# Substitutions in a minibinder against a microsporidian UBC domain

A tyrosine on a β-strand offers its aromatic ring at the site examined here, on a UBC core domain-containing protein from Microsporidia. The binder is a helical miniprotein of 67 residues. All structures and binding effects below are computed, not measured.

Target sequence: MAKRSLSIPALNRLKAEEKNLVSDAPECGFLAEPQLQSEGLKDYSTWDIYINGSEGSLYEGTVLHAAIEFSSDYPITPPKMRFVSKMFHPNIYSDGKVCISTLHVADDDPSAYESPDEKWTPVHGIRTIVLGVISILNEPNIVSPANVDASKMFKDDYEKYCNTVTALARKESLKRVEKK

Starting binder sequence: QKKTKKESKQNFLIIIVYSAANQVKANGFDMRDVLYELLEKYGQKVTDEEFERLDTMARALLDELNQ

The predicted pose of the binder on its target:
Amino acid sequence: MAKRSLSIPALNRLKAEEKNLVSDAPECGFLAEPQLQSEGLKDYSTWDIYINGSEGSLYEGTVLHAAIEFSSDYPITPPKMRFVSKMFHPNIYSDGKVCISTLHVADDDPSAYESPDEKWTPVHGIRTIVLGVISILNEPNIVSPANVDASKMFKDDYEKYCNTVTALARKESLKRVEKK
Amino acid sequence: QKKTKKESKQNFLIIIVYSAANQVKANGFDMRDVLYELLEKYGQKVTDEEFERLDTMARALLDELNQ
Repeated sequence: MAKRSLSIPALNRLKAEEKNLVSDAPECGFLAEPQLQSEGLKDYSTWDIYINGSEGSLYEGTVLHAAIEFSSDYPITPPKMRFVSKMFHPNIYSDGKVCISTLHVADDDPSAYESPDEKWTPVHGIRTIVLGVISILNEPNIVSPANVDASKMFKDDYEKYCNTVTALARKESLKRVEKK
Repeated sequence: QKKTKKESKQNFLIIIVYSAANQVKANGFDMRDVLYELLEKYGQKVTDEEFERLDTMARALLDELNQ
């Protein structure tokens, strides 16, 4: 399906988010940037997200890669977030789609596993989405899992869950910092 | 803030390397210019030795991305 151009309000909103994210990026533990087209022009409709695993977490020492795709009328409708890195996590589908309540409108998926928690509102943006994902990486929501196998392992055999996630994260990590 | 800040800086510098390699892959600009711009943009101060290591890492990553 052909990608639609961002509305002018959506583009202006995303340019403003870009500026705000620059000032906070080193301390937030992630970097978000528009993808580049073949001539180096920014494509604000699709962003790369790089997440450092938090110290003390199962993801420590790894860098994970995700992408966010924005709708043409953002922020009226939520964007879609997908991990490019392979993930084993209760709230991430096996194909990498991120399933958290703030990215979902309760409209046309009666089989959705979302709780009555906060849904998408236009107050959300890249920072809140990514910080929420970082939080759920460390504390999965097992009530409405996207990955049932990961949720069951988390509940039934936590040691195996940790070993599985740690091994996969290390395998999938982007280049790691070399300590000298 | 001693160890934790140093480790956070090193982790963020790796992300800058990935951003630099992706930018150079897309636009063909000079790697060192892109690295300088990114380091300045995100307020990262590095020594000359650190910069040379980042340049080496980014060029290696760019080679992998081009395969």

Each design is compared with the template, meaning the best binder so far, initially the starting sequence. Substitutions always refer to the binder.

## 1. F12T/I14M

In the binder's first helix, Phe12 rests against target Ala25, Pro26 and Leu31, and Ile14 against target Arg176. Given F12T/I14M, the binder is predicted to bind worse. No reliable pose emerges. Losing the phenyl ring may uncover a nonpolar patch, although either substitution could be responsible.

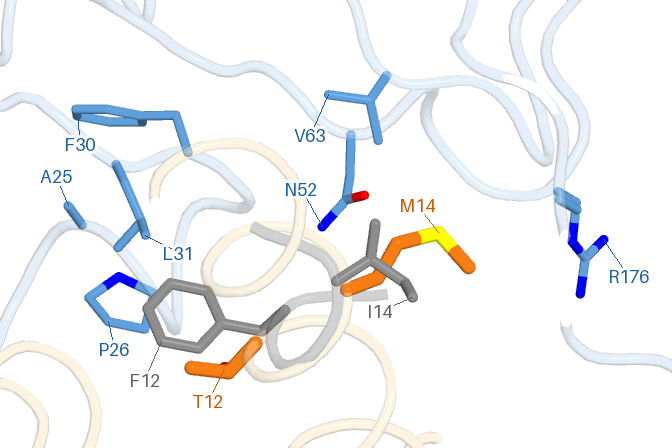
F12T/I14M near target Ala25, Pro26, Leu31 and Arg176, with old side chains gray, new ones orange and target residues blue. These views use one predicted model apiece and draw its polar contacts as dashes; a bond that most other predictions lack is treated as absent in the text.

## 2. E7D

Binder Glu7 has no persistent contact with the target. Once E7D is in the sequence, predicted affinity is essentially unchanged. Asp7 also lacks a steady partner, so shortening this acid probably matters little. The template keeps Glu7.

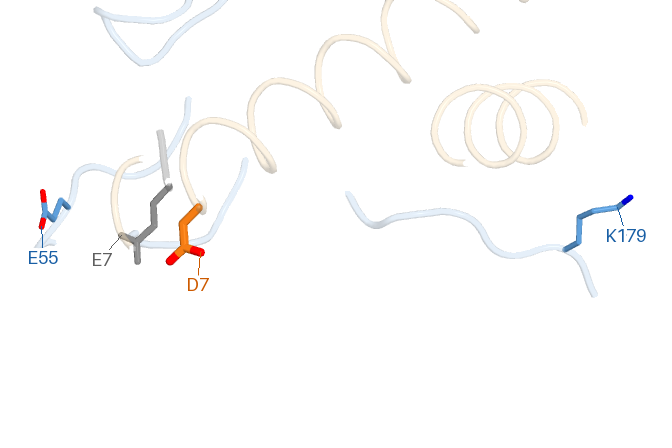
E7D with target Glu55 and Lys179.

## 3. F12L/Y18K

Binder Phe12 covers target Ala25, Pro26 and Leu31, while binder Tyr18 meets target Tyr50 and Leu174. Modelled binding by the F12L/Y18K variant trails that of the template by far. The binder cannot be placed with confidence, plausibly because leucine and a flexible, charged lysine replace two broad aromatic surfaces poorly.

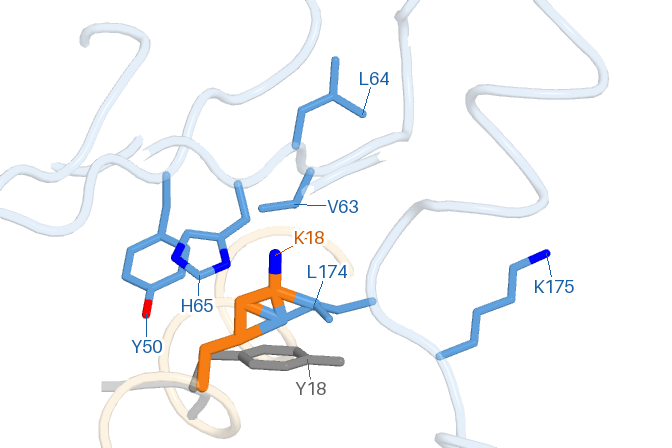
Y18K with target Tyr50, Val63 and Leu174.

## 4. S19Y/Y42I

Binder Ser19 hydrogen-bonds to target Glu33, and Tyr42, in the binder's second helix, lies on target Val22, Ala25 and Leu31. The complex bearing S19Y/Y42I is predicted to be far looser than the template's. Its geometry is uncertain. Crowding at position 19, lost reach at position 42, or both could contribute.

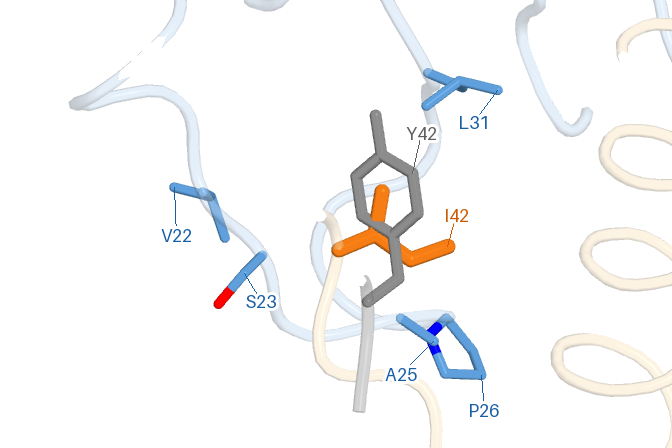
Y42I with target Val22, Ala25 and Leu31.

## 5. K41R

Binder Lys41 touches target Val22 and sits near the like charge of target Lys42. With K41R, the binder is expected to bind about as well, and the template stays. Arg41 retains the Val22 contact and forms a salt bridge with target Glu33. The pose shifts, and binder Ser19 trades its Glu33 hydrogen bond for contact with target Tyr50, so gains and losses may cancel.

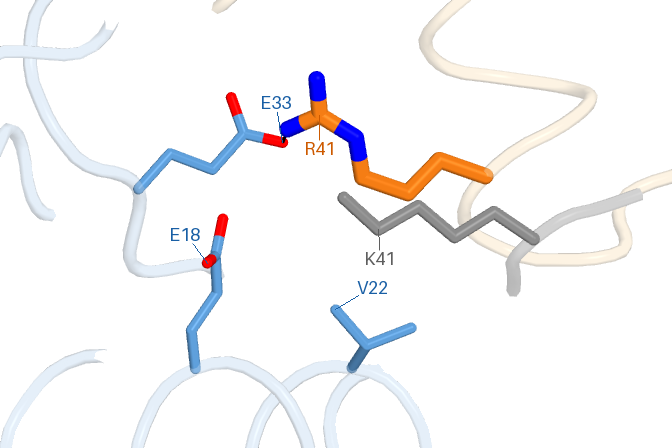
K41R with target Glu18, Val22 and Glu33.

## 6. I14W/K41V

Binder Ile14 and Lys41 contact target Arg176 and Val22, respectively. Once I14W/K41V is present, computed affinity is lower. There is no dependable pose to interpret, but the indole may be too bulky or the valine too short.

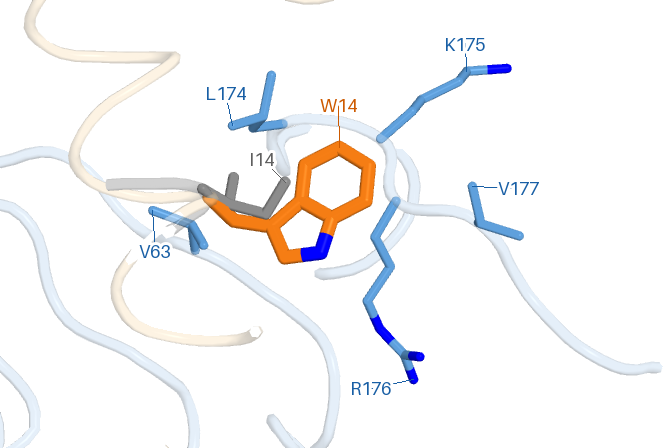
I14W with target Val63 and Arg176.

## 7. Y18D/S19K

Binder Tyr18 leans on target Tyr50 and Leu174, beside the hydrogen bond from binder Ser19 to target Glu33. Predicted binding by Y18D/S19K falls far below the template's. No arrangement is clearly favored. Removing a ring and placing two charges by a largely nonpolar surface is probably costly.

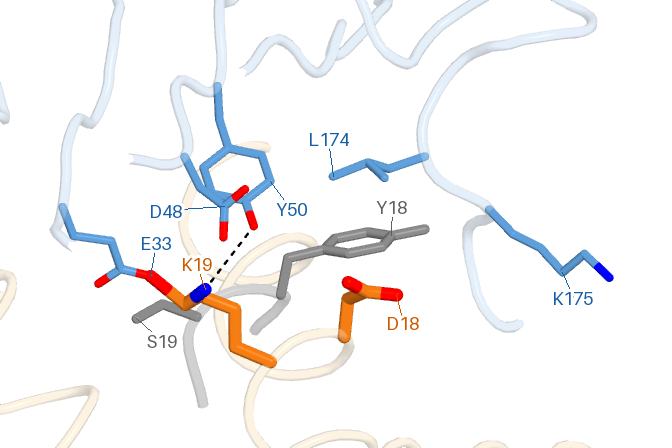
Y18D/S19K with target Glu33, Tyr50 and Leu174.

## 8. I14V/N22H

Binder Ile14 contacts target Arg176, while binder Asn22 only grazes target Leu36 and Tyr50. The complex bearing I14V/N22H is predicted to be far tighter, and this design becomes the template.

His22 settles against target Tyr50 and His65, whereas Val14 merely brushes target Val63. In the shifted pose, binder Ile15, Tyr18 and Ser19 gain contacts with target Phe30, Val63 and Tyr50, respectively. Ser19 loses its hydrogen bond, and binder Gln23 and Ala26 leave target Leu36. The imidazole and smaller valine may together seat the helix better on the strands, but their effects are not separated.

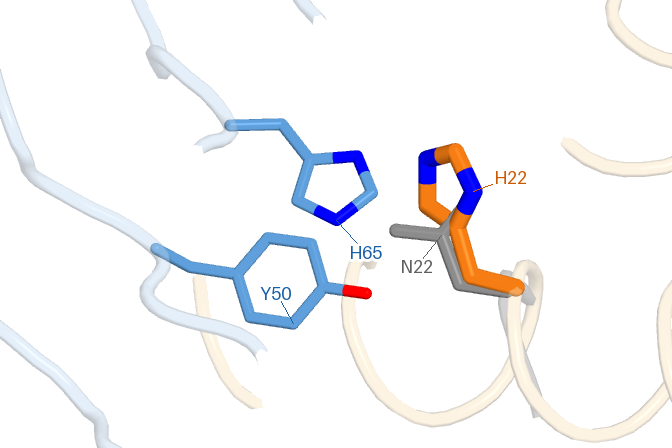
N22H with target Tyr50 and His65, the old binder superimposed on the new pose.

## 9. L38I/E64Q

In this template, binder Leu38 lies against target Glu33, and Glu64, in the binder's third helix, touches target Lys175 and hydrogen-bonds to its backbone. Given L38I/E64Q, the binder is expected to bind far worse. Gln64 keeps only the hydrogen bond, Ile38 scarcely reaches Glu33, and binder Asn27 and Phe29 lose contacts with the target's Leu36 loop. Altered branching or the lost negative charge may be responsible.

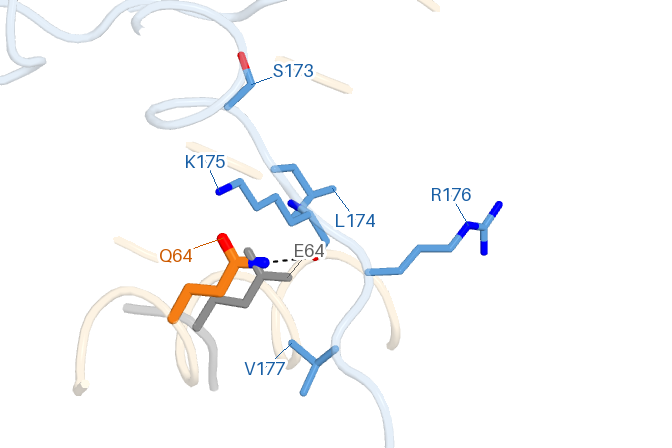
E64Q with target Lys175 and Arg176.

## 10. F12H/L38E

Binder Phe12 spans target Ala25, Pro26 and Leu31, and binder Leu38 adjoins target Glu33. With F12H/L38E in the sequence, predicted affinity is much lower. His12 no longer reaches Leu31, and Glu38 brings a like charge close to Glu33. Repulsion and poorer nonpolar coverage probably outweigh a restored hydrogen bond from binder Ser19 to Glu33.

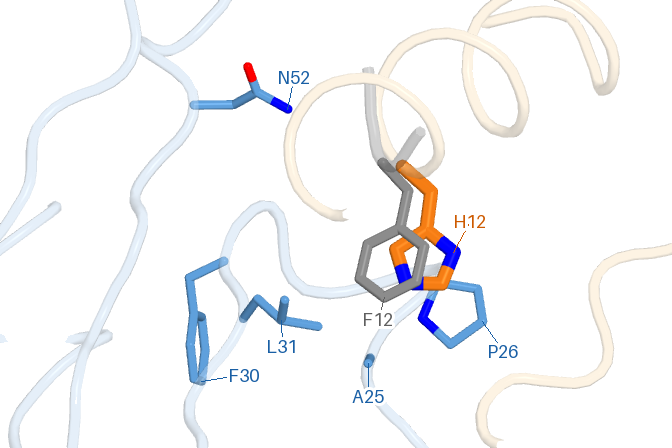
F12H with target Ala25, Pro26 and Leu31.

## 11. Y42F/A60I

Besides its nonpolar contacts, binder Tyr42 now hydrogen-bonds to target Glu33 and the backbone of target Ala32; binder Ala60 has no steady target partner. Computed binding by Y42F/A60I lags far behind the template's. Phe42 still covers target Val22, Ala25 and Leu31 but forms neither bond, and Ile60 makes no lasting contact. The missing hydroxyl is a likely cause, although Ile60 could also disturb the binder's fold.

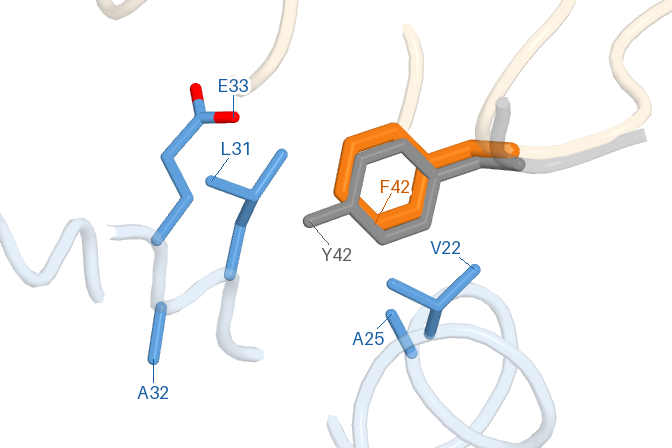
Y42F with target Leu31, Ala32 and Glu33.

## 12. N27A

Binder Asn27 hydrogen-bonds to the backbone of target Leu36. The modelled complex bearing N27A is likely looser than the template's. Ala27 touches Leu36 without that bond, while binder Phe29, Leu38 and Glu64 each give up an interaction. A methyl group may offer too little in return.

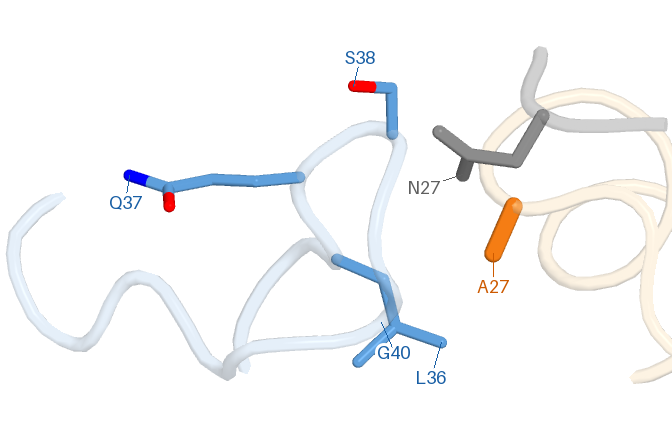
N27A with target Leu36, Gln37 and Ser38.

## 13. Q1S/N27T

Binder Gln1 has no stable target contact, while Asn27 bonds to the target backbone at Leu36. Given Q1S/N27T, the binder is predicted to bind better, and both substitutions enter the template. Ser1 remains unengaged, and Thr27 exchanges the hydrogen bond for packing against Leu36. Binder Gln23 also meets Leu36, and binder Tyr18 bonds to the backbone of target Leu174, although some other contacts lapse. Threonine may fill this space better than alanine, but it is not tested alone.

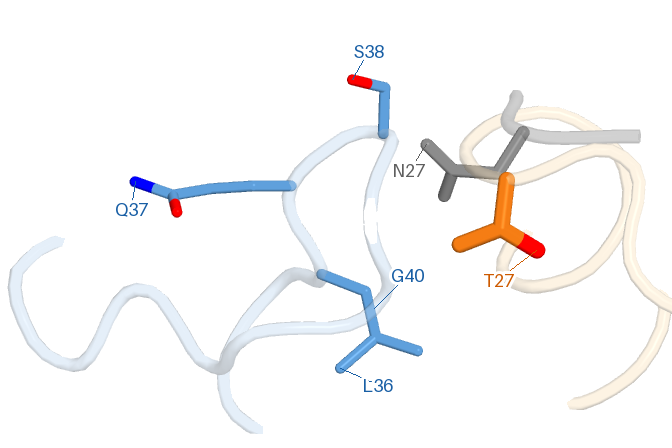
N27T with target Leu36, Gln37 and Ser38.

## 14. I15L

Binder Ile15 sits among target Phe30, Leu31, Tyr50, Asn52 and Val63. Once I15L is introduced, predicted affinity is higher, and the substitution is carried forward. Leu15 has the same neighbors, while binder Lys41 gains contact with target Glu33 and binder Tyr42 bonds to the backbone of target Ala32. Branching farther from the backbone probably improves the fit in this mostly hydrophobic site.

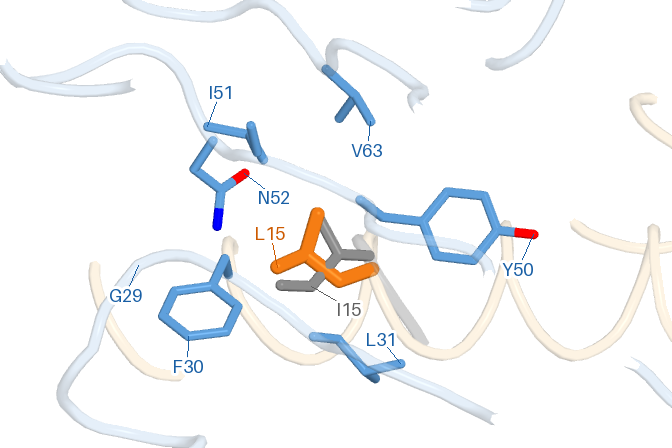
I15L with target Phe30, Leu31, Tyr50 and Val63.

## 15. N11D/Y18F

The backbone of binder Asn11 hydrogen-bonds to target Asn52, and binder Tyr18 rests on target Tyr50 and Val63. Modelled binding by N11D/Y18F resembles that of the template, which is retained. Asp11 and Phe18 preserve these contacts, suggesting that the backbone at position 11 and the ring at position 18 suffice.

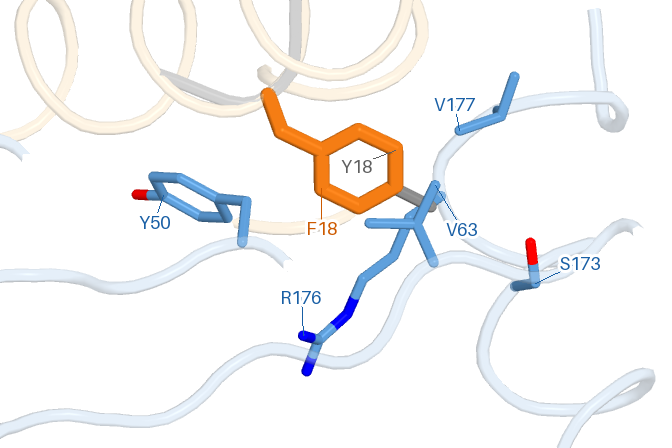
Y18F with target Tyr50 and Val63.

## 16. Q23Y

Binder Gln23 lies against target Leu36. The complex bearing Q23Y is predicted to be about as tight as the template's, and Gln23 stays. Tyr23 touches target Glu33, Gln35 and Leu36, and hydrogen-bonds to Glu33 and the backbone of target Pro34. The contacts do not explain why this brings no gain.

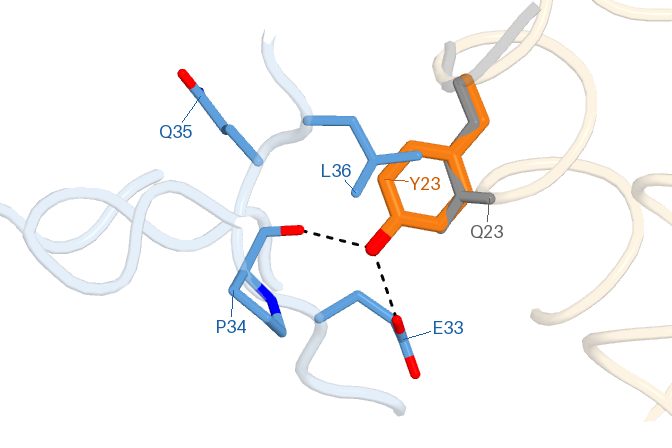
Q23Y with target Glu33, Pro34, Gln35 and Leu36.

## 17. F29M/T56A

Phe29, in a binder loop, contacts target Glu39 and Gly40; binder Thr56 has no consistent target partner. Given F29M/T56A, the binder is expected to bind much as before, so the template stands. Met29 only skims target Leu36 and Gly40, and Ala56 remains unengaged. These loop contacts may contribute little.

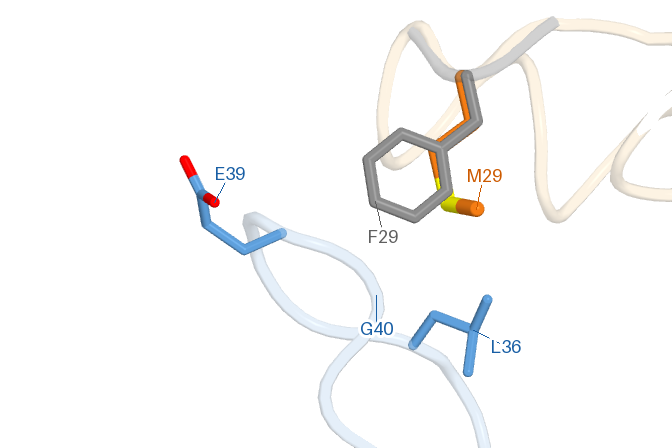
F29M with target Leu36, Glu39 and Gly40.

## Overall best design and preferences of the site

The best binder is design 14, which carries Q1S/I14V/I15L/N22H/N27T. It is predicted to bind far better than the starting sequence, with a confidently modelled interface.

Final binder sequence: SKKTKKESKQNFLVLIVYSAAHQVKATGFDMRDVLYELLEKYGQKVTDEEFERLDTMARALLDELNQ

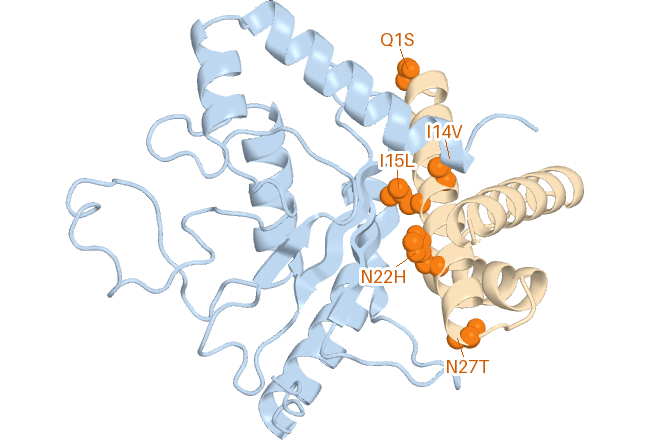
The whole final complex, with the target pale blue, the binder pale orange and side chains that differ from the start as orange spheres.

The predictions favor a first helix with a largely nonpolar face. This means phenylalanine at binder position 12 over target Ala25, Pro26 and Leu31, leucine at 15 among target Leu31, Tyr50 and Val63, and tyrosine or phenylalanine at 18. Histidine at 22, against target Tyr50 and His65, is favored together with valine at 14. Threonine at 27 appears to suit target Leu36 better than asparagine or alanine.

On the second helix, the predictions favor leucine at 38 and tyrosine at 42, whose hydroxyl can reach target Ala32 and Glu33. Either lysine or arginine serves at 41, near target Glu18 and Glu33. Binder positions 7, 11, 23, 29 and 56 tolerate the substitutions tried.

The features to avoid are inferred mostly from paired substitutions and are therefore less certain. They are smaller or more polar residues at 12, long or bulky ones at 14, charge at 18, bulk or charge at 19, isoleucine or an acid at 38, and loss of the ring or hydroxyl at 42.